The target is a glycosyl transferase family 1 domain-containing protein from Bacteroidota: MKKKNILFFCPIPPPIGGQALISNMVYNLIKPKFLINTNVKSKYLGTIITLLKTFWIFIFHKVDLVYFTCTRSKKGAIKDIVLLFLCKIKGVKVINHLHGNEIMDLFTGGILSKIIHQAYTNIDETIFVTERQKQLMPSSLTKMKRTVIPNCYDSVLDDVDFDLKNKNEEVHILYISFLMKSKGIFVALDTFEKIAKHYKNVVFNIAGDPLSDYLMSALEVKKKFDDKFHQLNQLYPNRIVYHGVVKGVNKINLFLNSDILLFPTFFKTESFGLVNIEAMRTGNAIVATDHNFLSDIVTKNEGLLVKPNDVDSTYNAVKFFLDNPELLLKIQQHNIIHSKCEFSPEKFNSRINLLFSQYLS

The starting design is an 85-residue minibinder with four helices: MKMTNPQKILENYLLILERYGAENLSPIDLEIIRQGIEKSANAEDGEDEADVLQDYEVLQDLELAIQSGEFTGEREKTRKELRRQ

The site consists largely of target loops. Binder helix 1 follows the target segment from Asp209 to Ser217, and helix 2 sits by the nonpolar loop of Pro13, Pro14, Pro15 and Ile16. Helix 3 crosses the target's Phe178, Tyr214 and Phe267, with Arg72, Lys183 and Lys268 as polar partners, while helix 4 meets its Asp154, Val156, Asp159 and Val249.

All structures and outcomes here are computed, and none has been tested experimentally. Each trial makes one mutation in the binder and compares it with the reference, the best design so far.

Glu49Arg, in helix 3, decreases predicted affinity. Glu49 forms a salt bridge with target Lys268, whereas arginine puts a positive charge beside that lysine. Turning attraction into repulsion is the likely cost, and the starting design remains the reference.

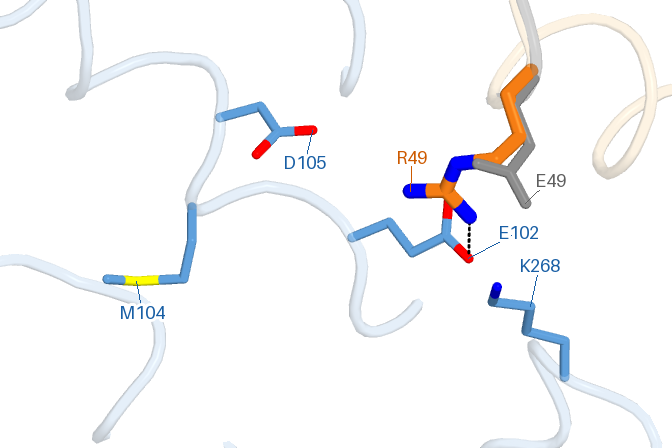
Glu49Arg is shown with the old side chain in gray, the new one in orange, and target Glu102, Met104, Asp105 and Lys268 in blue. These views use one predicted model apiece and draw its polar contacts as dashes; some don't hold up in repeat predictions, and the text doesn't count them.

Gln67Trp, at the far end of helix 3, is disfavored by the calculation. Gln67 rests against target Lys247 and shares a backbone hydrogen bond with Gly248. Tryptophan keeps Lys247 and reaches target Ile176, Val245 and Lys251, but the hydrogen bond disappears. The bulky ring may shift how the helix sits, so touching more residues need not mean a better fit. Gln67 stays.

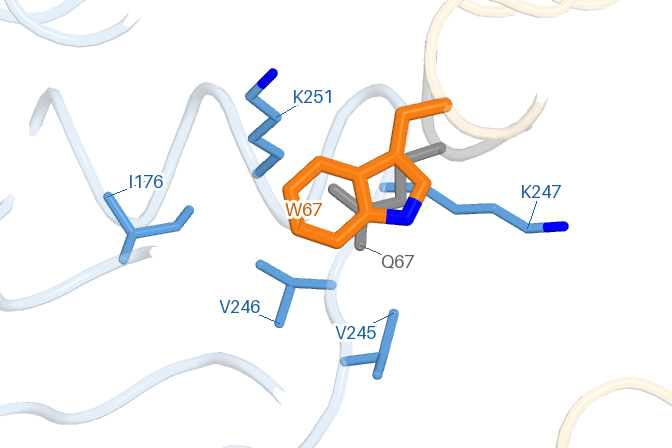
Gln67Trp is shown with target Ile176, Val245, Lys247 and Lys251.

Glu63Gln leaves predicted affinity about the same and is not adopted. Both side chains lie against target Phe178 from helix 3. They are similar in shape but differ in charge, which suggests that this contact does not need the charge.

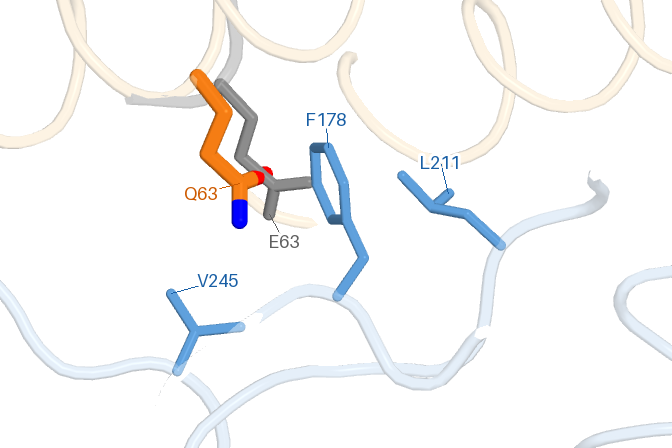
Glu63Gln appears beside target Phe178, Leu211 and Val245.

With Asp29Glu, in helix 2, predicted affinity increases. The mutation keeps the negative charge and adds one methylene group, yet neither residue touches the target consistently in this comparison. A hydrogen bond appears elsewhere, between binder Gln85 and target Asn253, but the contacts offer no direct explanation. This variant becomes the reference.

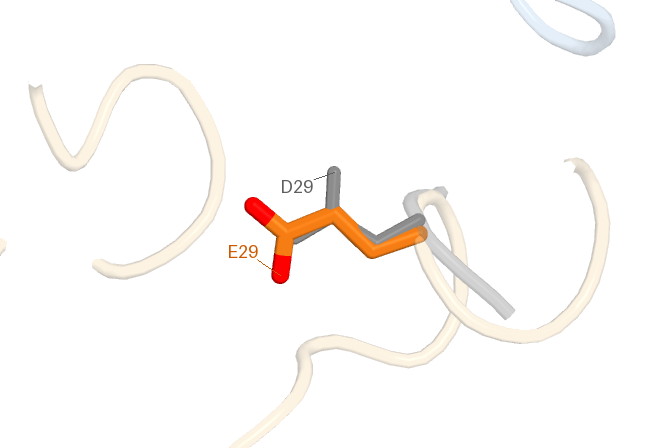
Asp29Glu is shown with no target residue near enough to draw.

Glu11Ile, in helix 1, makes little difference to the prediction. Glu11 hydrogen-bonds to target Ser212, while isoleucine finds no lasting partner. The neighboring binder residue Asn12 gains a hydrogen bond to that same serine, which may offset the loss. The reference keeps Glu11.

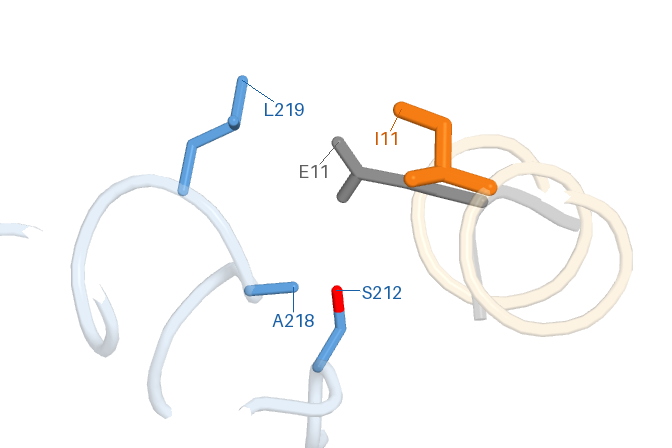
Glu11Ile is drawn with target Ser212, Ala218 and Leu219.

Gln60Val, in the middle of helix 3, lowers predicted affinity. Gln60 touches target Phe178 and hydrogen-bonds to Lys183. Valine contacts both Phe178 and Phe267, but its short, nonpolar side chain cannot make that bond. Binder Glu57 also loses its contact with target Phe267 and its hydrogen bond to Thr269. These interactions seem to outweigh the new hydrophobic contact, and Gln60 is retained.

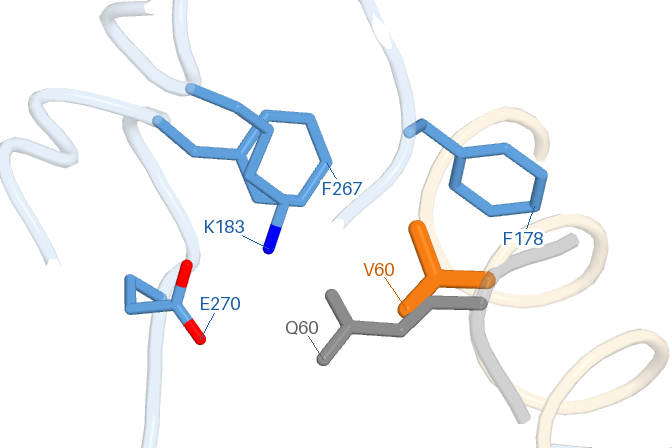
Gln60Val is shown among target Phe178, Lys183, Phe267 and Glu270.

Ile32Val, in helix 2, is neutral in the calculation. Isoleucine covers target Pro14, Pro15 and Ile16, and valine, one carbon smaller, reaches only the latter two. The Pro14 contact from this position appears dispensable, but trimming it brings no benefit, so the reference is unchanged.

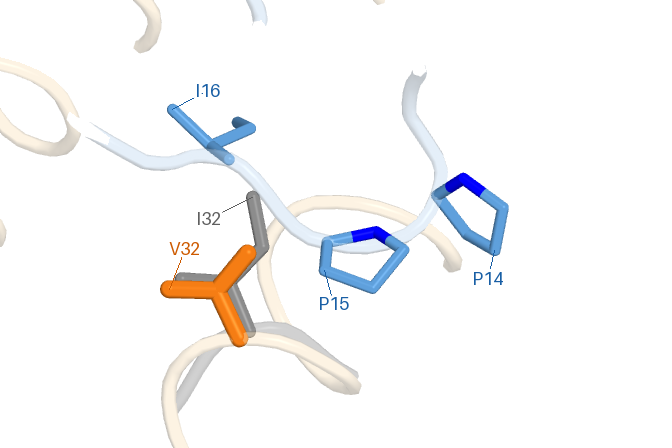
Ile32Val appears next to target Pro14, Pro15 and Ile16.

Arg75Lys, in helix 4, has no clear effect on predicted affinity. Lysine preserves the salt bridge with target Asp154 while its packing shifts from that residue to Val156. Elsewhere, binder Ile32 parts from target Pro15, and binder Asp61 from target Gly17. Either positive side chain seems to serve, and Arg75 stays.

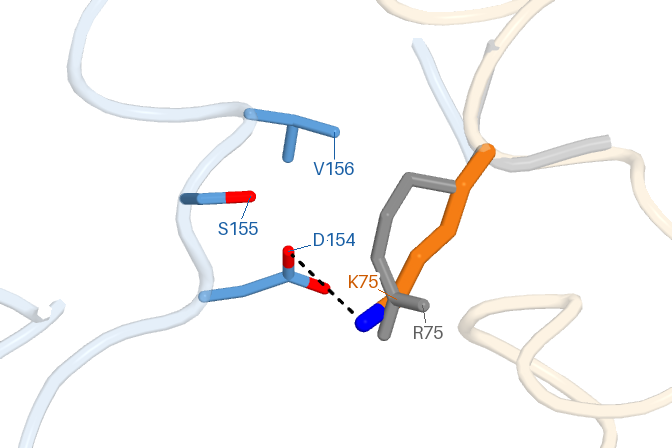
Arg75Lys is drawn with target Asp154, Ser155 and Val156.

Arg83His, near the end of helix 4, is neither favored nor disfavored. Histidine, mostly uncharged at neutral pH, still touches target Asp159 but gives up arginine's salt bridge. Binder Ile32 loses target Pro15, and binder Asp61 loses both its contact with target Gly17 and its hydrogen bond to the Gly18 backbone. The bridge may be expendable because binder Arg79 also pairs with Asp159. The mutation is set aside.

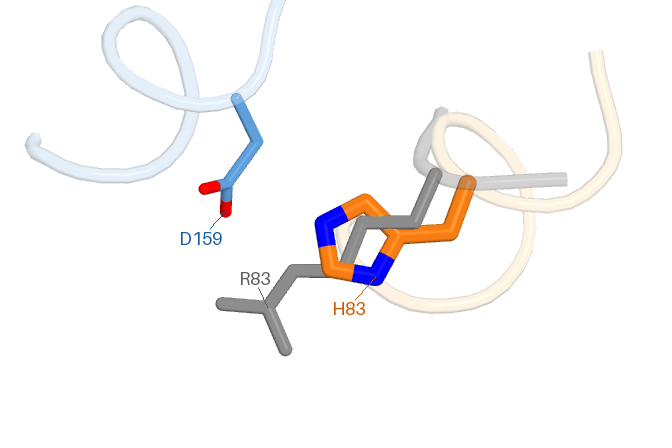
Arg83His is shown beside target Asp159.

Ile32Ser is favored by the calculation. Like valine, serine keeps target Pro15 and Ile16 and lets go of Pro14, but it also hydrogen-bonds to the backbone of Ile16. Binder Ile28 gains contacts with target Pro13 and Ile16, while the bond between binder Gln85 and target Asn253 is lost. Since shrinking to valine changes little, the new hydrogen bond and closer neighboring packing are plausible causes. Even a loop of nonpolar residues offers polar backbone groups to a small hydroxyl side chain. Ser32 joins Glu29 in the reference.

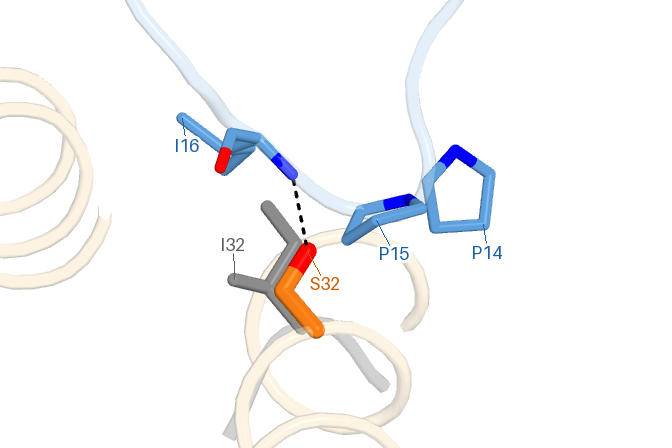
Ile32Ser is drawn with target Pro14, Pro15 and Ile16.

Arg79Asn, in helix 4, leaves predicted affinity essentially level. Asparagine keeps the contact with target Val156 but loses arginine's hydrogen bond to Ser155 and salt bridge with Asp159. Binder Leu82 also stops touching that aspartate. Binder Arg83 remains available to it, so one arginine of the pair may suffice. The reference retains both.

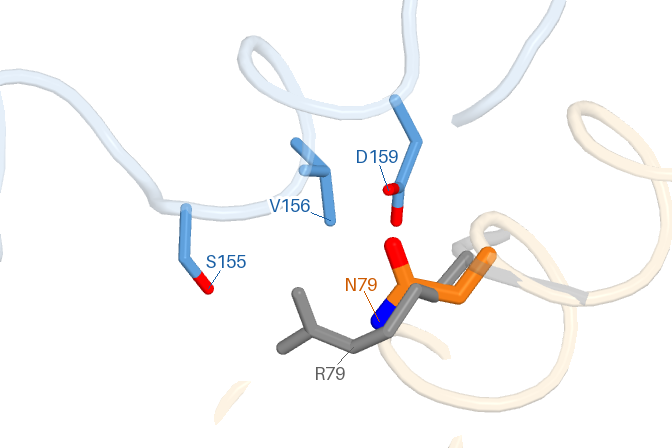
Arg79Asn appears with target Ser155, Val156 and Asp159.

Gln54Glu, in helix 3, comes out about even with the reference and is not kept. Both residues lie against target Arg72, and the added negative charge forms no salt bridge with it. Binder Arg75 gains packing against target Asp154, while binder Ser32 loses packing against target Ile16. Simply placing opposite charges near each other does not ensure a predicted gain.

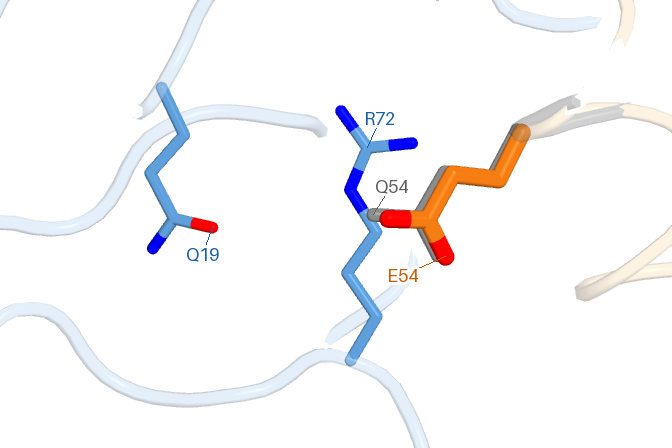
Gln54Glu is shown with target Gln19 and Arg72.

Ile28Leu, in helix 2, produces no appreciable change in predicted affinity. Leucine branches at a different carbon but touches the same target residues, Pro13, Pro14 and Ile16. Binder Tyr56 loses contact with target Ser212 at no evident cost. Ile28 stays.

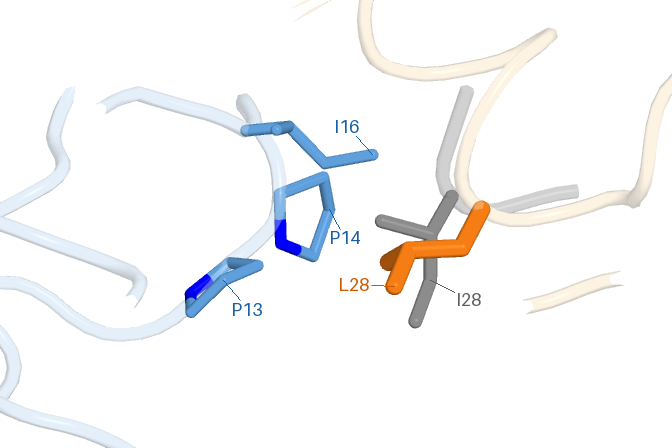
Ile28Leu appears beside target Pro13, Pro14 and Ile16.

Ile28Met is likewise neutral in the calculation and is not carried forward. The flexible, unbranched methionine meets the same target residues as isoleucine. Together with leucine, it suggests that this patch accepts nonpolar side chains of similar size without demanding one shape.

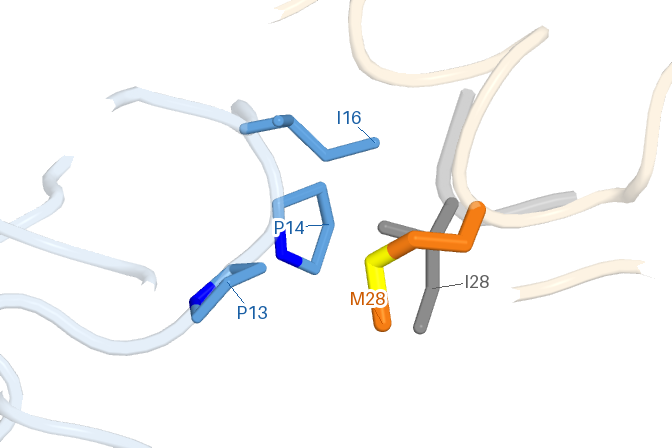
Ile28Met is drawn with target Pro13, Pro14 and Ile16.

Gln67Glu leaves predicted affinity much as it is. In the current reference, Gln67 touches target Val245 and Lys247. Glutamate keeps only Val245 and makes no salt bridge with the lysine. This position seems to tolerate a change of charge better than the bulk of tryptophan, and glutamine remains.

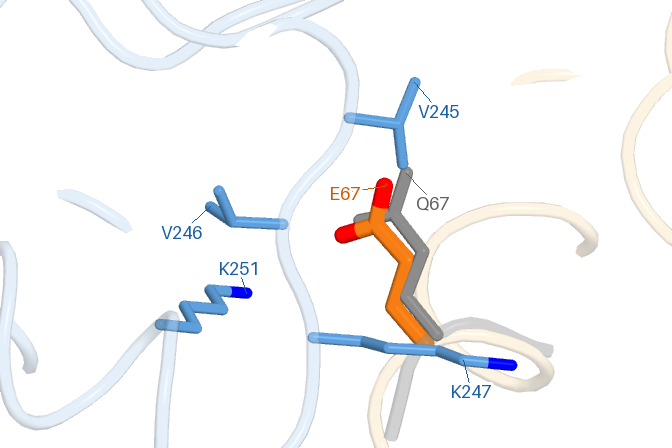
Gln67Glu is shown with target Val245, Val246, Lys247 and Lys251.

The best design overall carries Asp29Glu and Ile32Ser, and the calculation favors it over the start by a large margin: MKMTNPQKILENYLLILERYGAENLSPIELESIRQGIEKSANAEDGEDEADVLQDYEVLQDLELAIQSGEFTGEREKTRKELRRQ

Its interface is predicted with confidence. In this model binder Glu29 also touches target Ile16, so both mutated residues meet the same loop.

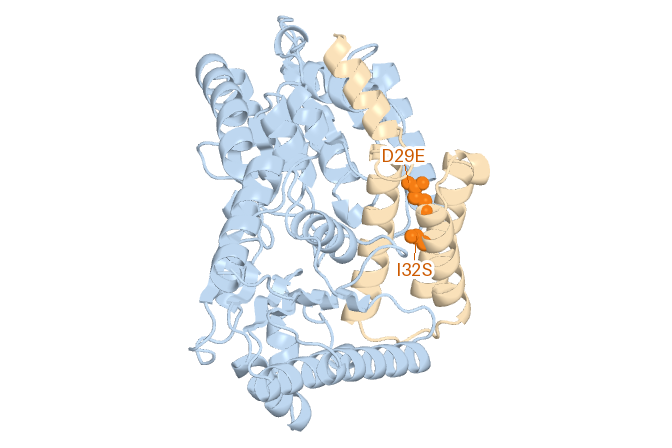
The whole final complex is shown with the target in pale blue, the binder in pale orange, and the side chains from Asp29Glu and Ile32Ser as orange spheres.

Against this target, the predictions favor a helix 2 that fits closely to the loop from Pro13 to Ile16. That means serine at binder position 32 to reach the loop's backbone, a medium-sized nonpolar side chain at 28, and glutamate over aspartate at 29, for reasons that remain unclear. On helix 3 they favor a negative charge at 49 facing target Lys268, and a glutamine at 60 that can hydrogen-bond to target Lys183. Binder Leu53, Tyr56 and Glu57 also carry the modelled interface, although no trial varies them.

The predictions allow more freedom at binder positions 11, 54 and 63, accept either arginine or lysine at 75, and tolerate losing the arginine at 79 or at 83 singly. They disfavor a positive charge at 49, a bulky aromatic ring at 67, and a short nonpolar side chain in place of the hydrogen-bonding one at 60.